Edits to a minibinder against hydrogenase maturation factor HypA

The target is hydrogenase maturation factor HypA from Candidatus Bathyarchaeota archaeon.

Target sequence: MLHEFSTAQTIIETIIKVAEKHNAKCVTEVNLEIGALTLLNIEQLTFSLKVLSEKTIVEGAKFKINYTPVKLKCLKCGYENIVKAEELNYEWPEFVFQFKCLKCGSKEVEAVEGKSCIIKDIKIKV

Starting minibinder, 63 residues: QNKLPEGEEYYYVIKAELDEDGNVTKLSIYVYAEGSTTPYKEYSWDESDGITFDEALDKAAAQ

Computed backbone of the complex, before any changes:
């Protein structure tokens, strides 16, 4: 999908920009956490990252990629709960998932984690 | 943390958070001396610091 490729392109460009500012000779490992609400396919993202890293200082790096589950916070009562990535996969592309608080039933809930892509760490050789 | 490749006296751990549009919103850089578990240098930035990501990268590199 185009979303995975554009996300992978931004990740690779960010890694290169940071690594080159620190005089890196190569990047050896990249650890990513992908918010479950991004709906990115990890297998397709990994493939895109490997392709886009070719002939760059990221070529040959090990990619470790995991989902970050959704953390919901109730705006009415403050209760927080976790929704795992596998609970989301089948409904997201065609329908905005409506969450509600498990404690008070309010529909006024906010996803406070699980919406972003995080470069958790990279390891470089200088 | 596995033992890192030998090559220089230092190694880097770089963390970045991206928004939906692919813009970096947070950056943390930790530099470790060989054999150390405590960072020799650290740099942190987010958008609330009032400078751009590119400006933050320049500041981090100047340390």
């Amino acid at each position: 999908m185009l979303h995975e490729f554009s996300t992978a392109q931004t990740i690779i460009e960010t890694i290169i920009k940071v690594a080159e500012k620190h005089n890196a000779k190569c990047v050896t490992e990249v650890n990513l956490e992908i918010g479950a609400l991004t709906l990115l396919n990890i297998e397709q993202l990994t493939f895109s990252l490997k392709v886009l890293s070719e002939k760059t200082i990221v070529e040959g790096a090990k990619f470790k990629i995991n989902y970050t589950p959704v953390k919901l916070k109730c705006l009415k009562c403050g209760y927080e709960n976790i929704v795992k990535a596998e609970e989301l996969n089948y409904e997201w592309p065609e329908f905005v998932f409506q969450f509600k608080c498990l404690k008070c039933g309010s529909k006024e809930v906010e996803a406070v984690e699980g919406k972003s892509c995080i470069i958790k760490d990279i390891k470089i050789k200088v | 943390q596995n033992k890192l490749p030998e090559g220089e006296e230092y190694y880097y751990v770089i963390k970045a958070e991206l928004d939906e549009d692919g813009n970096v919103t947070k950056l943390s850089i930790y530099v470790y001396a060989e054999g150390s578990t405590t960072p020799y240098k650290e740099y942190s930035w987010d958008e609330s610091d009032g400078i751009t990501f590119d400006e933050a990268l320049d500041k981090a590199a100047a340390q």

All structures and outcomes here are computed predictions, and none has been measured.

1. The first variant changes binder leucine 18, in the second strand, to isoleucine. The starting design, which is the initial incumbent, has no reliable placement on HypA and thus no assignable contacts. With this edit, the binder is predicted to bind much as before. Moving the side-chain branch leaves the placement unresolved, and the edit is dropped.

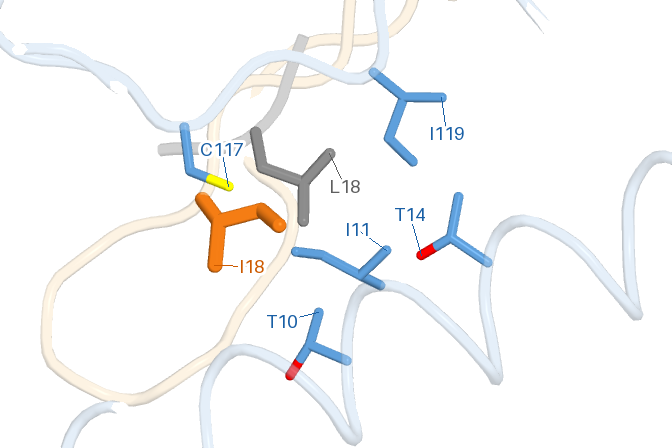
Binder leucine 18 to isoleucine near target Thr10, Cys117 and Ile119, with the old side chain gray, the new one orange and target residues blue. Throughout, dashed lines are the polar contacts of just the one model drawn; only those that persist from model to model count as bonds in the text.

2. Binder alanine 16, in the same strand and also without defined partners, is changed to isoleucine. The edit is predicted to be affinity-neutral. Extra hydrophobic surface here does not by itself settle the binder on the target, and the incumbent stays.

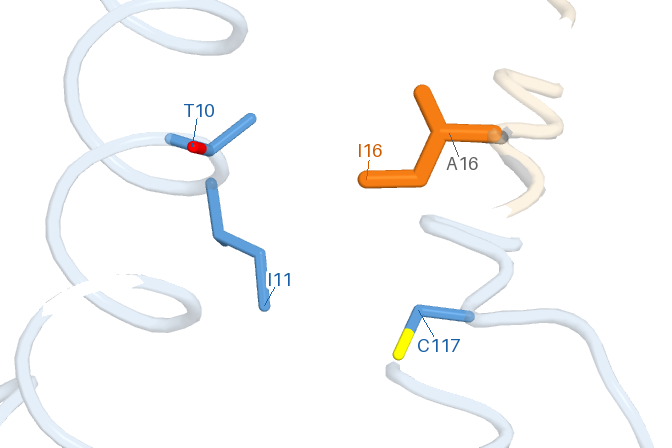
Binder alanine 16 to isoleucine near target Thr10, Ile11 and Cys117, with the old binder superposed on the new pose.

3. Three binder residues without established contacts change: tyrosine 12 to leucine in the first strand, valine 24 to isoleucine in a loop, and serine 28 to aspartate in the third strand. Swapping these in gives a stronger predicted binder, which becomes the incumbent. A defined complex appears, in which Leu12 lies against target His22, Ile122 and Ile124 and hydrogen-bonds to Ile122, backbone to backbone. Binder Ile24 meets target Thr10 and Thr14, while Asp28 has no consistent partner. The aliphatic side chains plausibly suit these largely nonpolar surfaces, although no edit is isolated.

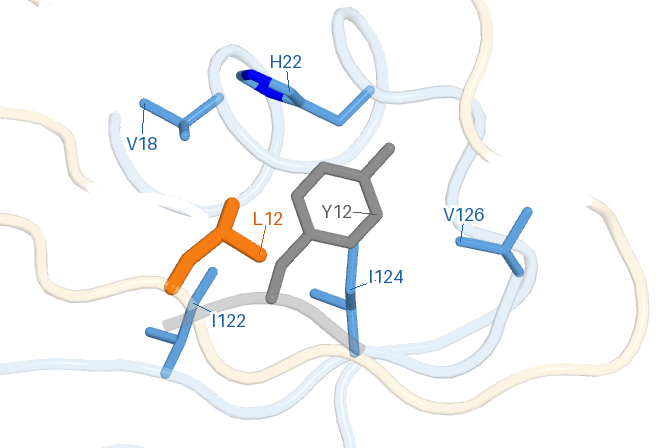
Binder tyrosine 12 to leucine, with target His22, Ile122 and Ile124.

4. Binder glutamate 8, which pairs its first-strand backbone with target Val126, is changed to glutamine. Here, predicted binding improves, and the edit is kept. The backbone bond persists, binder Tyr11 shifts from target Asp121 to Lys123, and binder Glu17 reaches target Ile118. Removing a negative charge may help near this lysine-rich target strand, but the contacts offer no clear explanation.

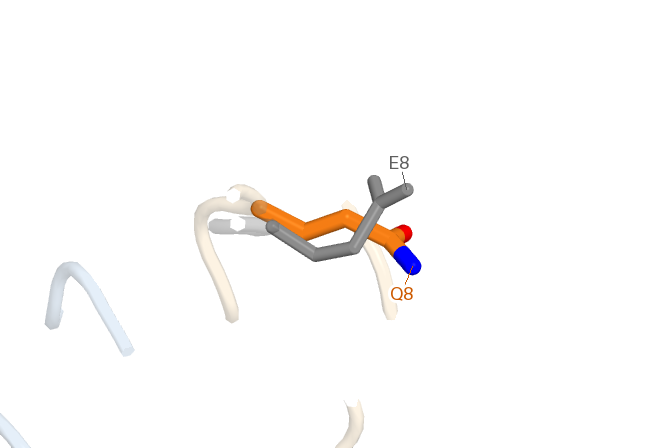
Binder glutamate 8 to glutamine, with no target residue near enough to draw.

5. Binder isoleucine 29, a third-strand residue resting against target His22, is changed to alanine. The variant is predicted to bind worse and is discarded. Ala29 has no lasting target contact, although binder Tyr43 now touches and hydrogen-bonds to His22. That replacement apparently fails to offset the lost hydrophobic bulk, which may also support the binder's fold.

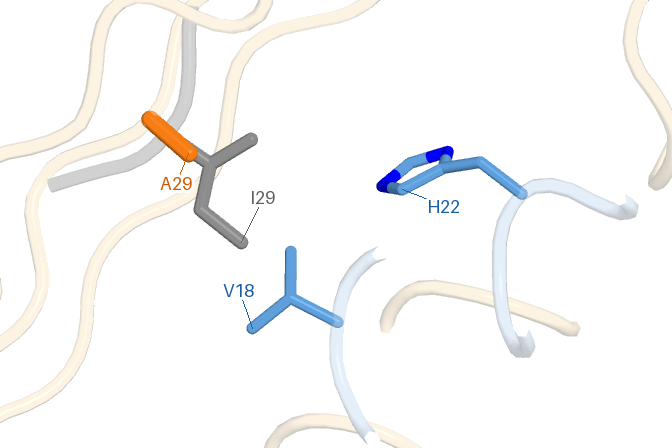
Binder isoleucine 29 to alanine, with target Val18 and His22.

6. In the binder helix, leucine 57, which contacts target Lys17 and Val18, is changed to phenylalanine. With this edit, the binder is expected to bind less avidly, so leucine stays. The ring keeps both partners and adds target Lys21, but binder Lys15 loses its backbone bonds to target Ile119 and Lys120. The altered helix contact may disturb the pairing between binder and target strands.

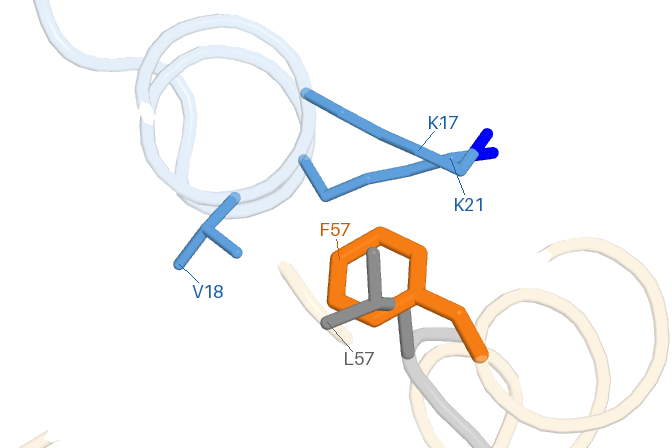
Binder leucine 57 to phenylalanine, with target Lys17, Val18 and Lys21.

7. This variant changes binder leucine 12 to valine, leucine 57 to tyrosine and alanine 61 to proline. On the target, the first touches His22, Ile122 and Ile124, the second Lys17 and Val18, and the third Lys21. The set is computed to be affinity-reducing and is dropped. Val12 no longer reaches His22, Tyr57 trades Lys17 for Lys21, Pro61 disengages, and binder Lys15 again loses its backbone bonds. Valine may be too short, and proline may distort the helix.

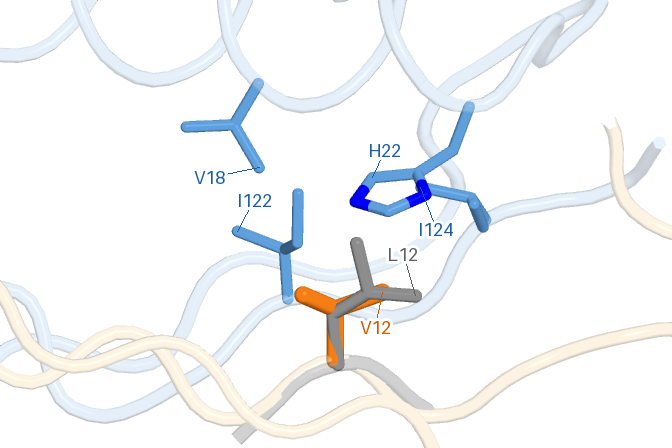
Binder leucine 12 to valine, with target His22, Ile122 and Ile124.

8. The binder edits are proline 5 to glycine, leucine 12 to glutamine and aspartate 58 to phenylalanine. Loop residue Pro5 grazes target Val126, Leu12 covers the patch around target Ile122, and helical Asp58 forms a salt bridge with target Lys21. Swapping these in yields a far weaker predicted binder, and the incumbent stands. No dependable complex remains. A polar amide on a hydrophobic patch, a lost charge pair and a looser loop could each contribute.

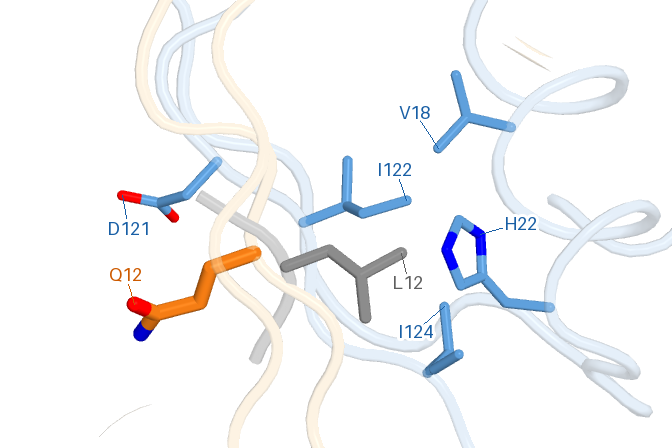
Binder leucine 12 to glutamine, with target Val18, His22, Ile122 and Ile124.

9. Binder leucine 4 to threonine is combined with proline 5 to arginine and leucine 12 to phenylalanine. Loop residue Leu4 touches target His22 and Val126 and makes a backbone hydrogen bond to Asn23, while Pro5 and Leu12 sit as just described. For this combination, modelled binding gets worse, and nothing is retained. The placement becomes uncertain, so contacts cannot explain the result. Threonine may offer too little nonpolar surface, or phenylalanine may crowd its site.

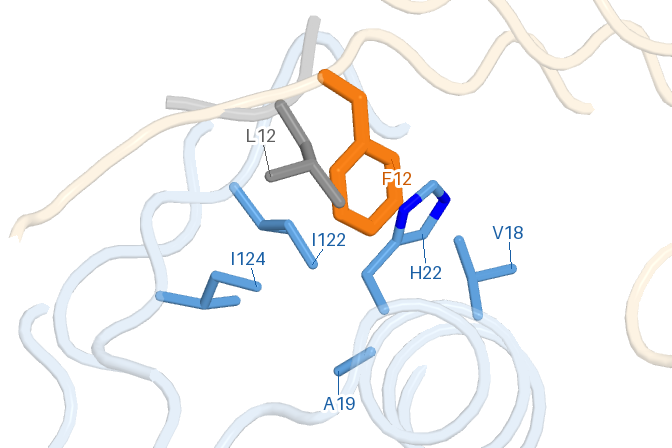
Binder leucine 12 to phenylalanine, with target Val18, Ala19, His22 and Ile122.

10. The next binder edits are leucine 4 to methionine, leucine 57 to threonine and alanine 61 to leucine. All three original residues touch the target helix, at His22, at Lys17 and Val18, and at Lys21, respectively. The variant binds worse in the prediction and is set aside. It has no well-defined pose. Threonine's small size and poor helix propensity are possible causes, but the edits cannot be separated.

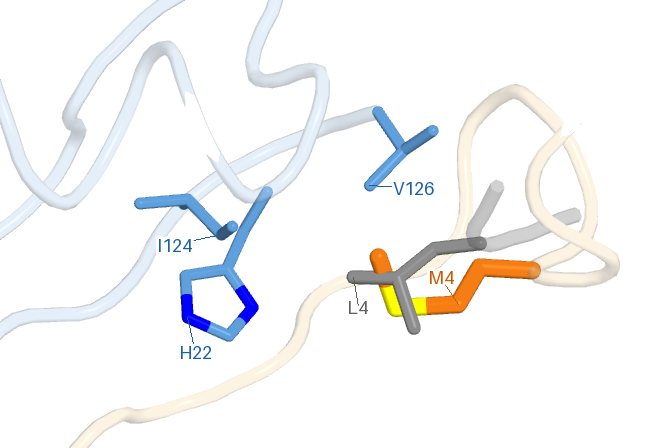
Binder leucine 4 to methionine, with target His22, Ile124 and Val126.

11. This variant changes binder leucine 18 to phenylalanine, isoleucine 24 to valine and leucine 57 to aspartate. Their target partners are, respectively, Thr10 and Cys117; Thr14; and Lys17 and Val18. With these edits, the binder is predicted to bind less avidly, and none is kept. Phe18 adds target Ile11 and Ile119, Val24 makes only glancing contact, and Asp57 leaves its partners for a salt bridge with target Lys21. Binder Lys15 loses its backbone bonds. The lost packing and pairing probably outweigh the gains.

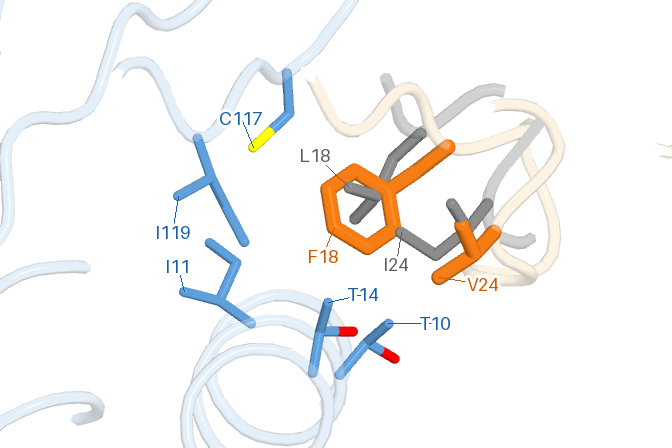
Binder leucine 18 to phenylalanine and isoleucine 24 to valine, with target Thr10, Ile11, Thr14 and Ile119.

12. Binder glycine 22 to alanine accompanies aspartate 54 to leucine and aspartate 58 to glutamate. The loop glycine brushes target Thr10, and the helical aspartates form salt bridges with target Lys17 and Lys21. The prediction classes the set as affinity-reducing, leaving the incumbent in place. Ala22 gains a backbone hydrogen bond to Thr10, but Leu54 merely rests on Lys17 and Glu58 scarcely meets Lys21. Losing both salt bridges is a likely cause.

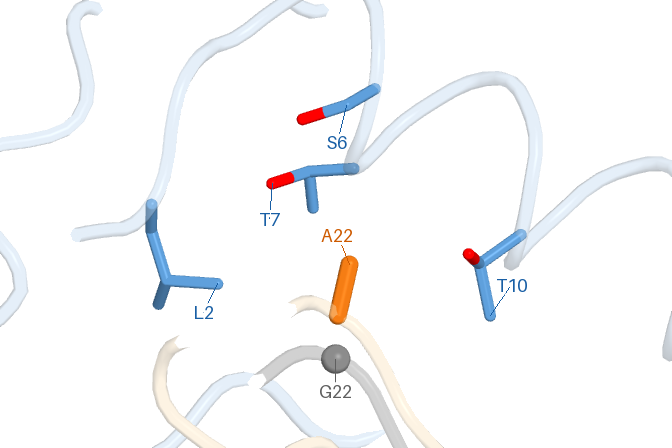
Binder glycine 22 to alanine, with target Ser6, Thr7 and Thr10.

13. The binder edits are glutamate 6 to aspartate, leucine 18 to phenylalanine and leucine 57 to phenylalanine. Loop residue Glu6 lies against target Val126, Leu18 against target Thr10 and Cys117, and Leu57 against target Lys17 and Val18. Swapping them in produces a weaker predicted binder, which is discarded. It cannot be placed reliably. Phe57 is unfavorable alone in variant 6 and may account for part of the loss.

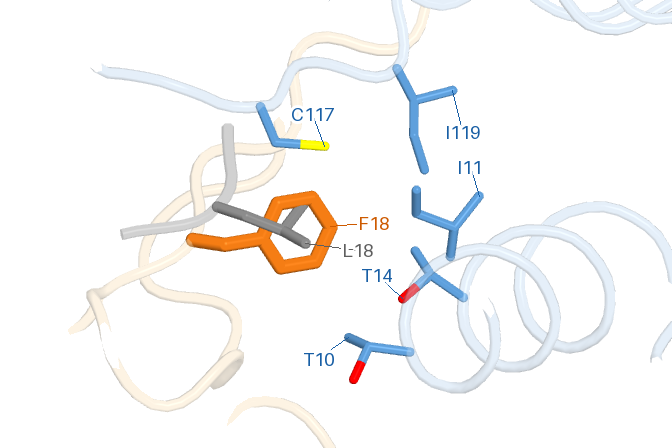
Binder leucine 18 to phenylalanine, with target Thr10, Ile11 and Cys117.

14. This variant changes binder tyrosine 10 to methionine, isoleucine 14 to methionine and alanine 61 to glutamate. First-strand Tyr10 covers target Ile124 and Val126, loop residue Ile14 touches target Ile122, and Ala61 meets target Lys21. In this case, computed binding gets worse, and the edits are dropped. Met10 exchanges Val126 for target His22, Met14 adds target Ile15, Val18 and Ile119, and Glu61 keeps Lys21. Binder Lys3 and Leu4 release target Asn23, and Leu4 also leaves His22, which may cost more than the added packing returns.

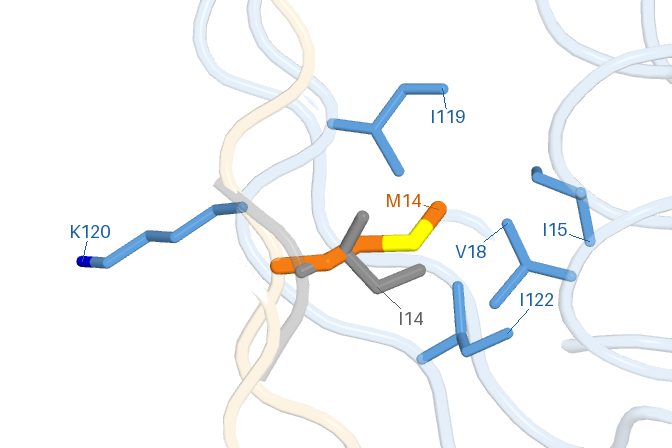
Binder isoleucine 14 to methionine, with target Ile15, Val18, Ile119 and Ile122.

15. Binder lysine 3 to leucine joins alanine 16 to leucine and aspartate 58 to glutamine. Loop residue Lys3 touches target Asn23, Ala16 contacts target Ile119 and pairs with its backbone, and Asp58 bridges to target Lys21. The variant is expected to bind worse and is not kept. Leu3 retains Asn23, but Leu16 loses the backbone bond and only skims the target. The salt bridges at binder position 58 and from binder Glu9 to target Lys123 disappear. Lost charge pairing and an awkward leucine shape at 16 may both matter.

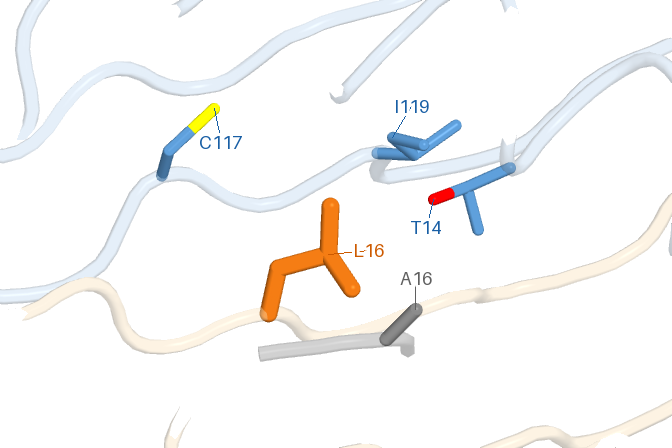
Binder alanine 16 to leucine, with target Thr14, Cys117 and Ile119.

16. The binder edits are isoleucine 14 to leucine, alanine 16 to isoleucine and lysine 41 to arginine. Ile14 and Ala16 touch target Ile122 and Ile119, respectively, while fourth-strand Lys41 hardly reaches target His22. With these edits, the binder is predicted to bind far more avidly and becomes the incumbent. Leu14 adds target Val18 and Ile16 adds target Thr14, both keeping their backbone bonds. Arg41 contacts and hydrogen-bonds to His22, which binder Ile29 releases. The aliphatic pair appears to link the target's strand and helix, though credit cannot be divided among the three edits. Strand-favoring Ile16, neutral in variant 2, may help only once an interface exists.

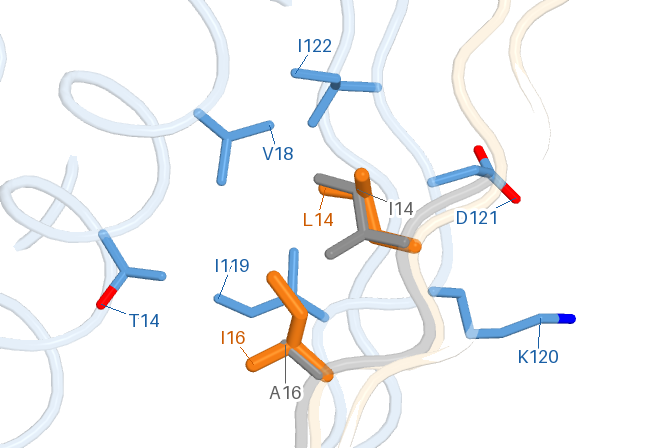
Binder isoleucine 14 to leucine and alanine 16 to isoleucine, with target Thr14, Val18, Ile119 and Ile122.

17. This variant changes binder valine 13 to arginine, leucine 18 to isoleucine and aspartate 21 to asparagine. First-strand Val13 grazes target Lys120 and Asp121, Leu18 contacts target Thr10 and Cys117, and loop residue Asp21 has no stable partner. The variant is predicted to bind about as well, so the incumbent stays. Ile18 keeps Cys117 and its backbone bond but loses Thr10. Arg13 and Asn21 make only marginal contacts, which probably limits their effect.

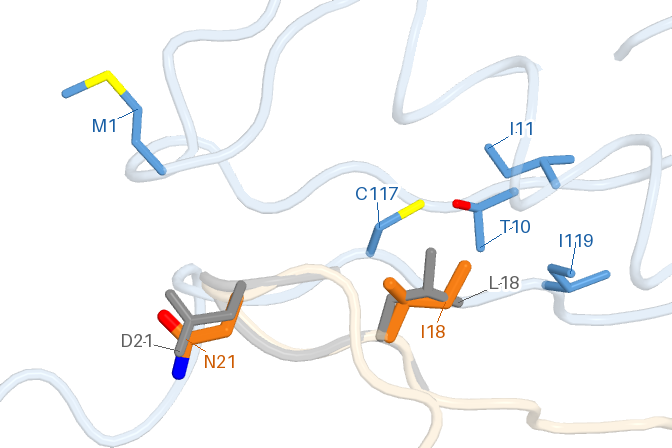
Binder leucine 18 to isoleucine and aspartate 21 to asparagine, with target Met1, Thr10 and Cys117.

The best design is variant 16, which also carries the edits of variants 3 and 4 and is predicted to bind far better than the start, with a well-defined interface.

Final sequence: QNKLPEGQEYYLVLKIELDEDGNITKLDIYVYAEGSTTPYREYSWDESDGITFDEALDKAAAQ

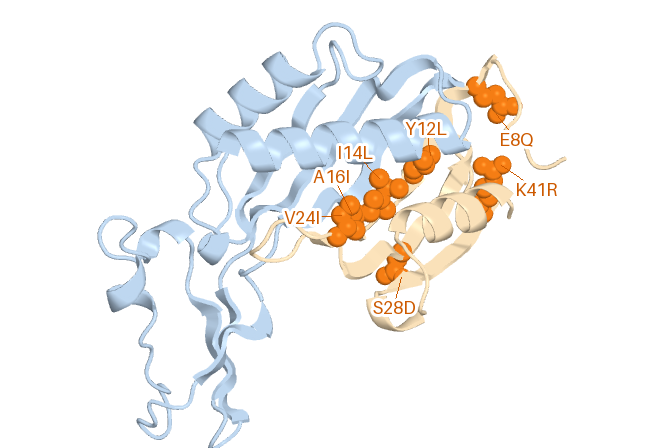
The final complex, with the target pale blue, the binder pale orange and side chains that differ from the start as orange spheres.

The predictions favor a binder whose residues 7 to 18 pair, backbone to backbone, with the HypA strand from Cys117 to Val126. Medium-sized aliphatic side chains span the space between that strand and the target helix: binder Leu12 on target His22, Ile122 and Ile124, Leu14 on Val18 and Ile122, Ile16 on Thr14 and Ile119, and Leu18 on Thr10 and Cys117. Binder Leu4 and Tyr10 cover the end near target Val126.

Along the target helix, the predictions favor binder Ile24 against Thr14, Arg41 hydrogen-bonded to His22, and Leu57 against Val18, with binder Asp54 and Asp58 paired to target Lys17 and Lys21. They disfavor alanine at binder position 29 and phenylalanine at 57. On the less direct evidence of combined edits, they also disfavor replacing binder Leu4 or Leu12, breaking the helix salt bridges, and gaining side-chain contacts at the expense of backbone pairing.